Stepwise sequence variation in a minibinder against a DUF2190 family protein

The target is a DUF2190 family protein from Alphaproteobacteria; the sequence used here may be only one domain of it. The binder is a minibinder of 84 residues, varied one step at a time, with each step starting from the best design so far, called the parent sequence. The structures and the binding outcomes alike are computed, and nothing described here has been measured.

Target sequence: MATNYVQEGKALNYTPSGADVSSGDFVLIGTIGGVAKTNIADGKTGAVHVTGVFSVPKASGAVTQGAKLYWNSTNSNLTTTASGNTIVGVAAEAAASGDANVKLLLNVGL

Starting binder sequence: DYEYYRRLFNYLFQRLNDRVNRDPTTTAAALVTRARTRIPTLGPRTERALERLLTTTDTTARDIANTITQILEDELEEMRRREQ

Predicted complex (target, then binder):
Amino acid sequence: MATNYVQEGKALNYTPSGADVSSGDFVLIGTIGGVAKTNIADGKTGAVHVTGVFSVPKASGAVTQGAKLYWNSTNSNLTTTASGNTIVGVAAEAAASGDANVKLLLNVGL
Amino acid sequence: DYEYYRRLFNYLFQRLNDRVNRDPTTTAAALVTRARTRIPTLGPRTERALERLLTTTDTTARDIANTITQILEDELEEMRRREQ
Repeated sequence: MATNYVQEGKALNYTPSGADVSSGDFVLIGTIGGVAKTNIADGKTGAVHVTGVFSVPKASGAVTQGAKLYWNSTNSNLTTTASGNTIVGVAAEAAASGDANVKLLLNVGL
Repeated sequence: DYEYYRRLFNYLFQRLNDRVNRDPTTTAAALVTRARTRIPTLGPRTERALERLLTTTDTTARDIANTITQILEDELEEMRRREQ
């Protein structure tokens, strides 16, 4: 193992500022997409997944497998529209236009 | 049963995180014992990984709790794969 190894990078510590975070919530850590492992009270620290596949709310519109997905902070959902949004991964599976959620492969294909 | 262990482990993750936020000086032994006593059956690799934490001189309770959580998440993923 390299002498500068720190960790596997599957999760990061995160401290919300301004609101509580619930387990399973999508959050942005700067430009890194993440999904909270536990409830994390405002001002407290908890672990956030930064790898993996998660079901996350999406905007209307069909999504093909492998499509780039962007987080819309205003609407708190994923969209295929890049402008004004943050790239956070790709679709692990296709999703129909009316599906409420899409399976996001987190932090892949950026 | 994957769904049973998924719910149990998510409950334990919350309890470990709350404990570390409340008492950052809690020991590896206290954290491992808290996790282990609630789990009816663990795979032998998971048991060994938890046991190794008892001899670790890790720097923080948070790092220990995060490592326990990751060990249990790996067990859950193995359970999920077996059902698929």

The site on the target combines strand residues (A11, N13, G46, A47 and H49) with loop residues (K10, K37, T38, N39, K44 and T45). Three of these are lysines, so much of the surface is positively charged, and the exposed backbone around N39 and T45 offers further hydrogen-bonding positions. The starting design meets this site with two helices. From helix 1, the side chain of Q14 hydrogen-bonds to N39, including its backbone, and packs against it, while N17 and N21 both hydrogen-bond to the backbone of T45. From helix 4, R62 packs against N13 and T45 and also hydrogen-bonds to the backbone of T45, N66 hydrogen-bonds to N13, and T69 packs against K37. E73, further along the same helix, forms a salt bridge with K37, packs against it, and hydrogen-bonds to H49.

The first step combines F13L, N66D and D74K. In the starting design, binder residue F13 on helix 1 makes only marginal contact with target residue T38, N66 hydrogen-bonds to N13, and D74 on helix 4 lies at the edge of contact with K10. The triple mutant is a much poorer predicted binder, and the starting design remains the parent sequence. The model no longer places the binder on the site with confidence, so no new contacts can be read. One plausible contribution is D74K, which puts a positive charge near the positive K10, but the three mutations are not separated.

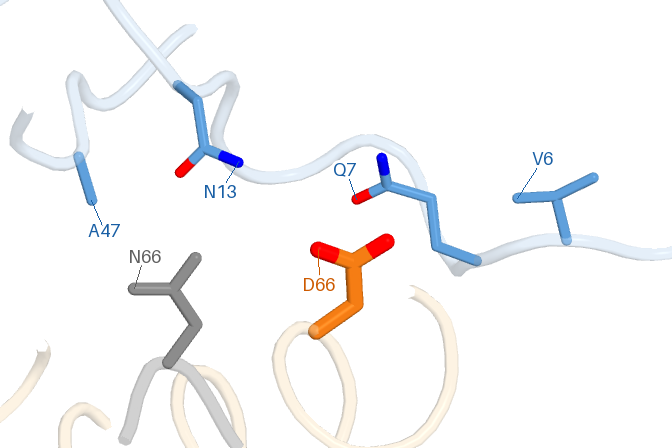
Close-up of N66D laid onto the earlier design's pose, with the old side chain in gray, the new one in orange, and target residues V6, Q7, N13 and A47 in blue. In every panel, a dashed line is a polar contact in that particular model; a bond that most other predictions lack is treated as absent in the text.

The second step combines D1E, T33A and Q70E. D1, in the N-terminal loop, and T33, on helix 2, have no steady contact with the target, whereas Q70 on helix 4 lies close to K10 and K37 without engaging either firmly. Predicted binding is improved, and all three mutations carry forward into the new parent sequence. E70 still makes only light contact, now with A11 as well as the two lysines, and the neighboring T69 gains a hydrogen bond to K37. A negative charge near two lysines probably suits this part of the site, although the gain belongs to the three mutations together.

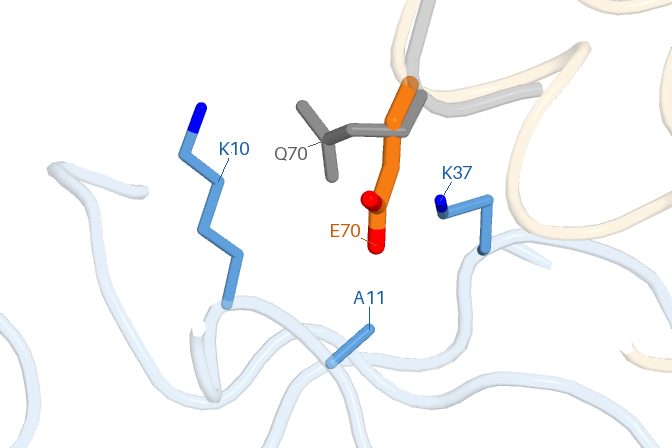
Close-up of Q70E, with target residues K10, A11 and K37.

The third step joins F13M/Q14K/E73D. In the current parent sequence F13 packs against K37, Q14 packs against N39 and hydrogen-bonds to its backbone, and E73 holds its salt bridge with K37. Predicted binding is greatly reduced, and the parent sequence stands. The complex loses its confident placement, leaving the fate of each contact unknown. Aspartate keeps the charge of E73 but is shorter, which may weaken its reach toward K37; whether this matters more than the changes at 13 and 14 cannot be told.

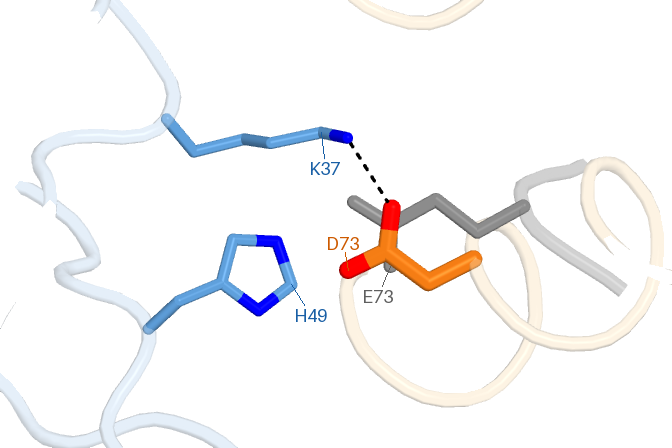
Close-up of E73D, with target residues K37 and H49.

The fourth step is a single mutation, T25S, in a loop of the binder. T25 has no steady contact with the target, and the mutation removes just one methyl group. The variant is nevertheless a much poorer predicted binder, so T25 is kept. S25 has no steady target contact either, and the interface offers no explanation for so large a loss.

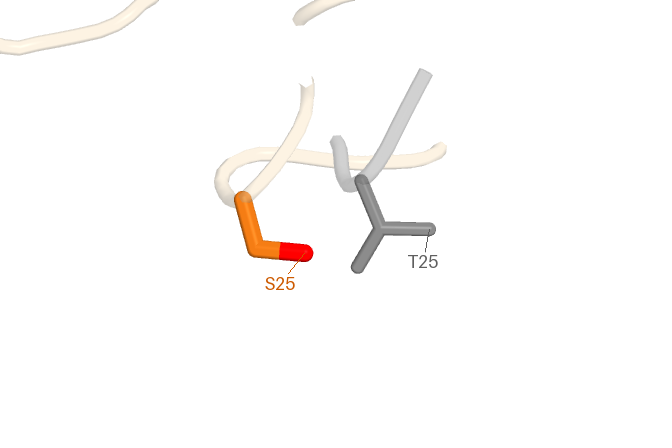
Close-up of T25S, where no target residue is close enough to be drawn.

The fifth step makes T25S again, now with R62Q and E70Q. R62 packs against N13 and T45 and hydrogen-bonds to the backbone of T45, while E70 sits lightly against K10, A11 and K37; E70Q restores the residue of the starting design. This combination, too, is a much poorer predicted binder, and none of it is retained. Q62 still packs against T45 but loses both N13 and the backbone hydrogen bond, and Q70 packs against K10. Elsewhere, N21 packs against K44 and D63 hydrogen-bonds to N13, while the bond between T69 and K37 disappears. Since T25S alone is already heavily penalized, the result cannot be assigned to R62Q or E70Q.

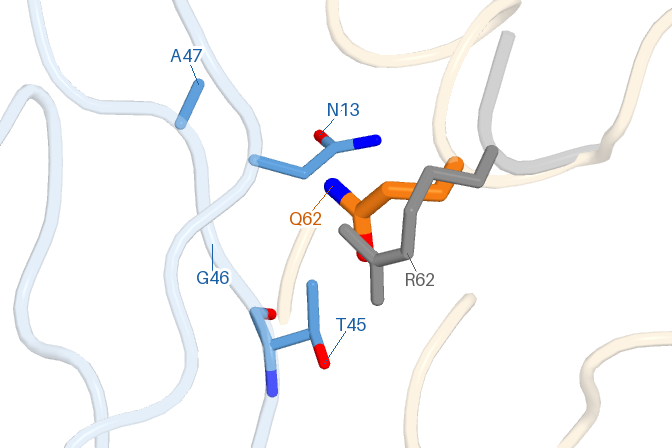
Close-up of R62Q, with target residues N13, T45, G46 and A47.

The sixth step tests position 62 alone, with R62L. The arginine being replaced packs against N13 and T45 and hydrogen-bonds to the backbone of T45. Predicted binding falls sharply, and R62 stays in the parent sequence. With leucine the model finds no dependable arrangement of the two chains. Leucine is nonpolar and cannot replace the hydrogen bond to T45, which is a likely reason for the loss.

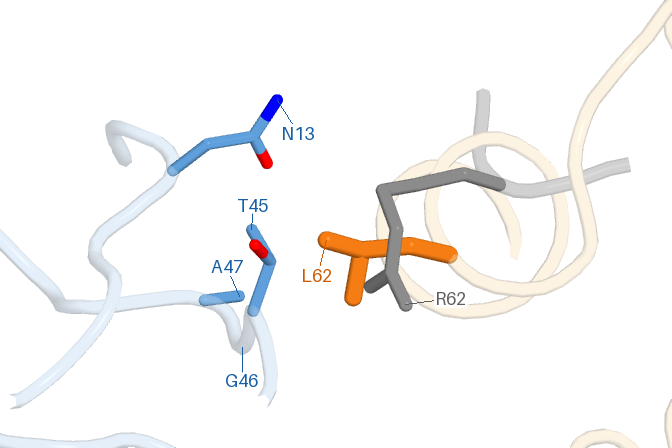
Close-up of R62L, with target residues N13, T45, G46 and A47.

The seventh step is also a single mutation, Q14H on helix 1. Q14 packs against N39 and hydrogen-bonds to its backbone. The histidine variant is a much poorer predicted binder, and the parent sequence is unchanged. Its position on the target is no longer predicted with confidence. Histidine can also form hydrogen bonds, so polarity alone does not account for the result; its ring differs in shape from the flexible glutamine side chain and may fit less well beside N39.

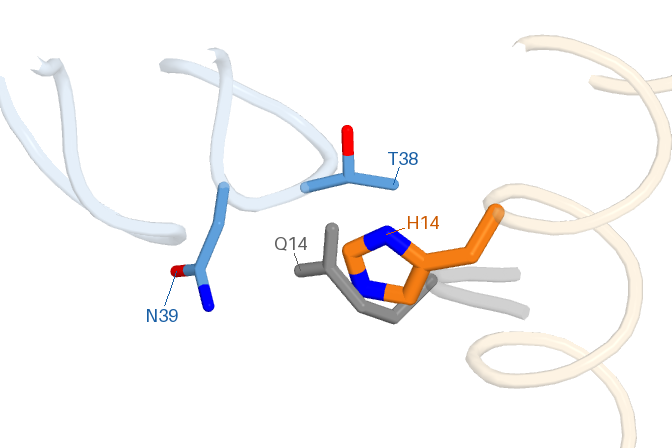
Close-up of Q14H, with target residues T38 and N39.

The eighth step combines F13D, N17F and E73Q. The residues replaced are F13, which packs against K37; N17, which hydrogen-bonds to the backbone of T45; and E73, which forms the salt bridge with K37. Predicted binding is again greatly reduced, and the parent sequence is retained. No reliable pose remains from which to read new contacts. Phenylalanine at 17 cannot supply the side-chain hydrogen bond that asparagine makes, which may contribute, but the step does not isolate it.

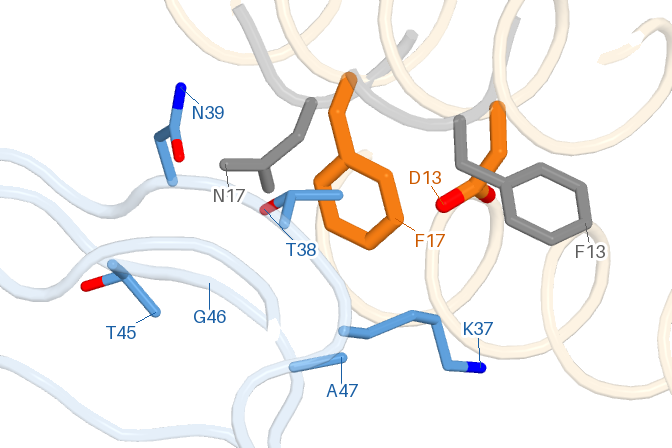
Close-up of N17F and F13D laid onto the earlier design's pose, with target residues K37, T38, N39, T45, G46 and A47.

The ninth step places three mutations on helix 4: R62Q/N66Y/E73R. Here R62 contacts N13 and T45, N66 hydrogen-bonds to N13, and E73 pairs with K37. The variant is a far poorer predicted binder than the parent sequence, which therefore continues. The predicted complex is too uncertain to show what the new side chains do. E73R would set a positive charge against K37 in place of a negative one, and this repulsion is a reasonable suspect among the three.

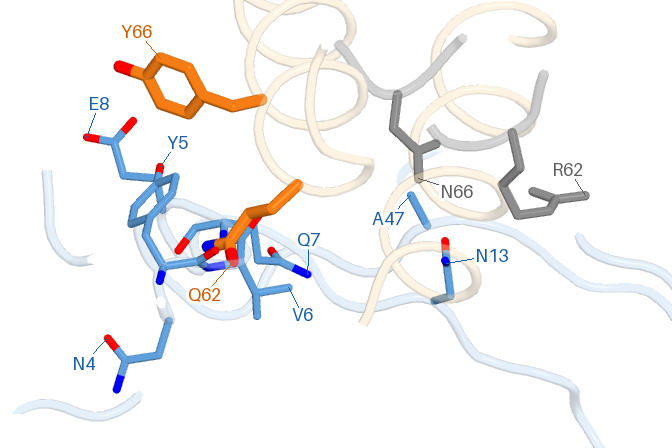
Close-up of R62Q and N66Y laid onto the earlier design's pose, with target residues N4, Y5, V6, Q7, E8, N13 and A47.

The tenth step is Y11R, on helix 1. Y11 has no steady contact with the target, so the mutation exchanges an aromatic side chain for a positively charged one away from the direct interface. The variant is a better predicted binder, and R11 joins the parent sequence alongside E1, A33 and E70. R11 makes no steady target contact either, so the direct contacts at this position do not explain the improvement.

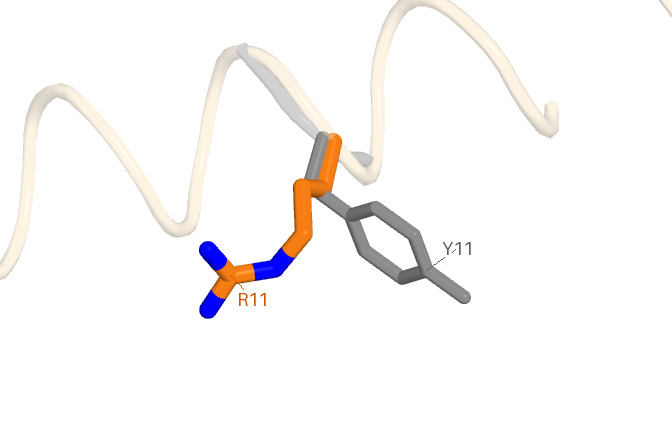
Close-up of Y11R, where no target residue is close enough to be drawn.

The eleventh step combines Q14M, N17L and E73K. In the new parent sequence Q14 still engages N39, N17 still hydrogen-bonds to the backbone of T45, and E73 both packs against K37 and forms a salt bridge with it. Predicted binding drops by a large margin, and the three original residues are kept. The binder has no confidently predicted seat on the target. Methionine and leucine lack the polar groups for the hydrogen bonds made by Q14 and N17, a probable handicap, though E73K changes the charge at the same time.

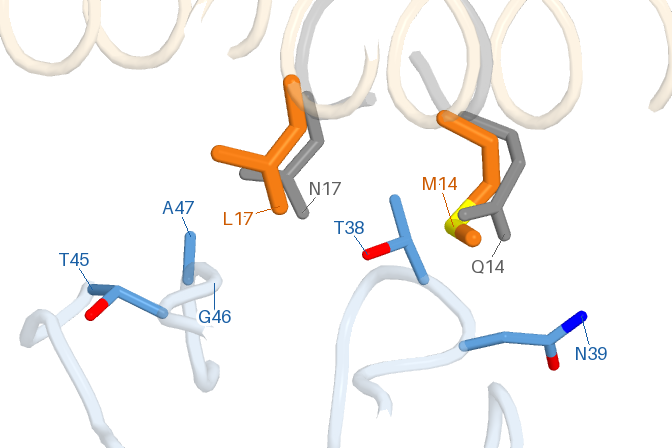
Close-up of Q14M and N17L laid onto the earlier design's pose, with target residues T38, N39, T45, G46 and A47.

The twelfth step joins N21S/E73M/D74N. N21 hydrogen-bonds to the backbone of T45, E73 holds K37, and D74, only marginal in the starting design, now forms a salt bridge with K10. The result is a much poorer predicted binder, and the parent sequence passes on unaltered. Once more the placement is not confident. The mutations remove two negative charges that face lysines, which may well weaken the association, while the share due to N21S remains open.

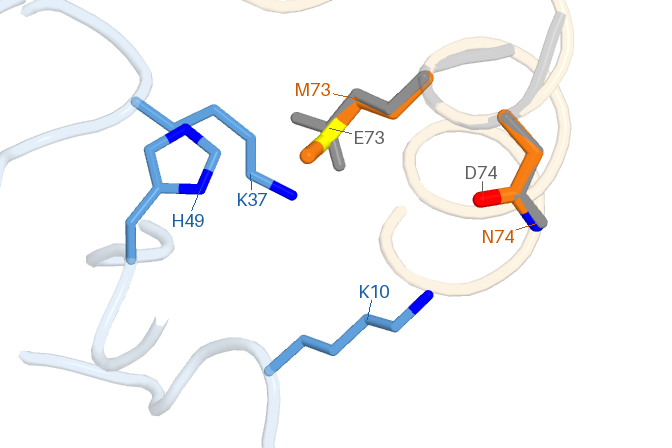
Close-up of E73M and D74N laid onto the earlier design's pose, with target residues K10, K37 and H49.

The thirteenth step changes only position 70, with E70N. E70 lies lightly against K10, A11 and K37. The asparagine variant is a poorer predicted binder, although the loss is smaller than in the other unsuccessful steps, and E70 is kept. N70 actually gains a hydrogen bond to K37, so a more definite contact does not bring better predicted binding here. The loss of negative charge near K10 and K37 may outweigh it.

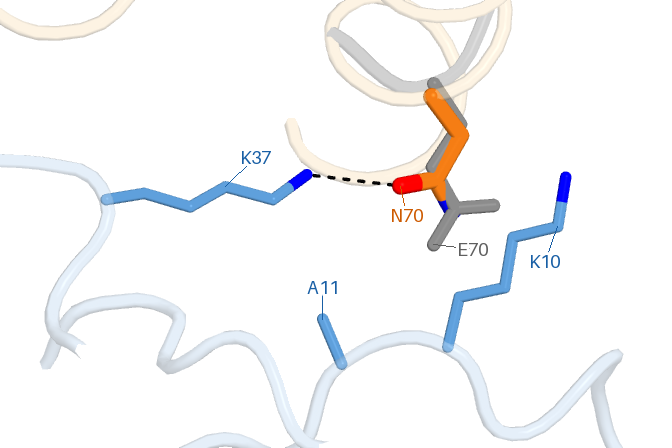
Close-up of E70N, with target residues K10, A11 and K37.

The fourteenth step combines N17L, R62Y and E73Y. N17 and R62 both hydrogen-bond to the backbone of T45, R62 also packs against N13 and T45, and E73 packs against and pairs with K37. Predicted binding is strongly reduced, leaving the parent sequence in place. The model gives no trustworthy pose for the variant. Tyrosine at 73 is uncharged and cannot maintain the salt bridge with K37, which is one likely factor among three simultaneous changes.

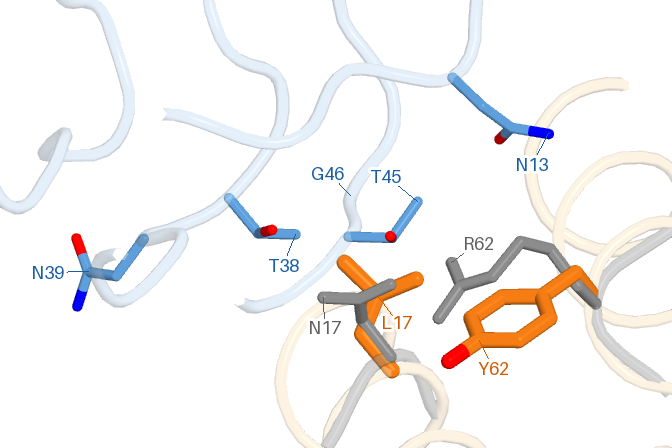
Close-up of N17L and R62Y laid onto the earlier design's pose, with target residues N13, T38, N39, T45 and G46.

The fifteenth step brings together R62E, N66K and D74N. The starting contacts are those of R62 with N13 and T45, the hydrogen bond from N66 to N13, and the salt bridge between D74 and K10. The triple mutant is a much poorer predicted binder, and nothing is carried forward. Its interface cannot be read with confidence. Asparagine at 74 has no charge with which to pair with K10, a plausible part of the loss that is not separated from the changes at 62 and 66.

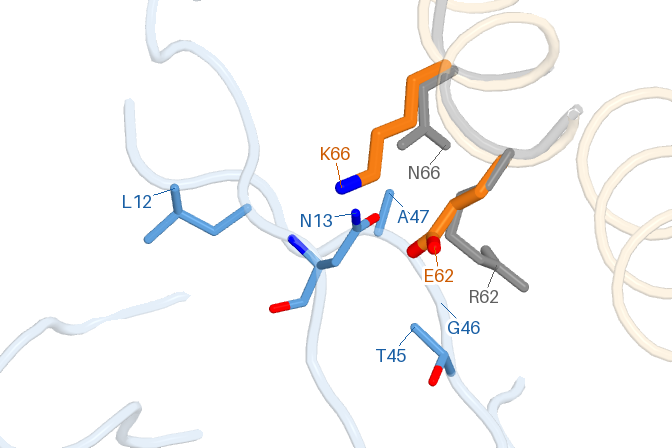
Close-up of N66K and R62E laid onto the earlier design's pose, with target residues L12, N13, T45, G46 and A47.

The sixteenth step isolates E73Q. E73 packs against K37 and forms a salt bridge with it. With this one mutation predicted binding is greatly reduced, and E73 remains. Q73 loses K37 and is left with a slight contact to H49. Glutamine is close in size to glutamate but carries no charge, so the missing salt bridge is the likely cause.

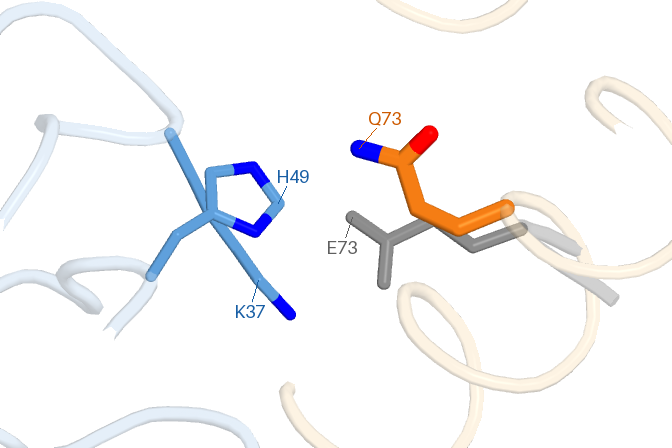
Close-up of E73Q, with target residues K37 and H49.

The best design is therefore the parent sequence reached at the tenth step, which carries D1E, Y11R, T33A and Q70E and is a far better predicted binder than the starting design.

Final binder sequence: EYEYYRRLFNRLFQRLNDRVNRDPTTTAAALVARARTRIPTLGPRTERALERLLTTTDTTARDIANTITEILEDELEEMRRREQ

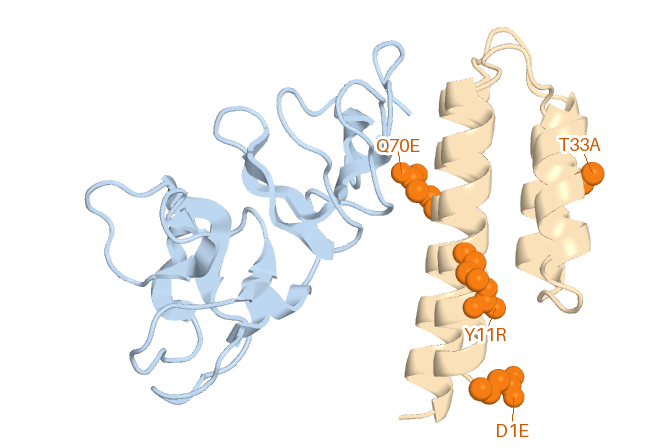
The whole final complex, with the target in pale blue, the binder in pale orange, and the side chains that differ from the starting design as orange spheres.

Taken together, the predictions favor a binder that meets this target with polar side chains on helix 1 and a largely acidic edge on helix 4. Position 73 is the clearest case: glutamate pairs with K37, and its neutral counterpart glutamine is heavily penalized on its own. Aspartate, methionine, tyrosine, lysine and arginine also fail there, though only in combinations. Acidic residues are favored at 70 and 74, near K10 and K37. For 70, the evidence includes the single mutation E70N; for 74, it comes only from combined changes. Arginine suits position 62, where it reaches N13 and T45, and leucine is a poor substitute. Glutamine suits position 14 beside N39, where histidine alone is costly. The asparagines at 17, 21 and 66 supply hydrogen bonds to T45 and N13 and are best kept, but no step tests them singly, and the same doubt covers F13. What the predictions advise against is removing negative charge opposite the lysines, or trading the hydrogen-bonding side chains for nonpolar ones. They also caution against judging a position by its contacts alone: T25S is costly and Y11R helpful, yet neither residue touches the target steadily.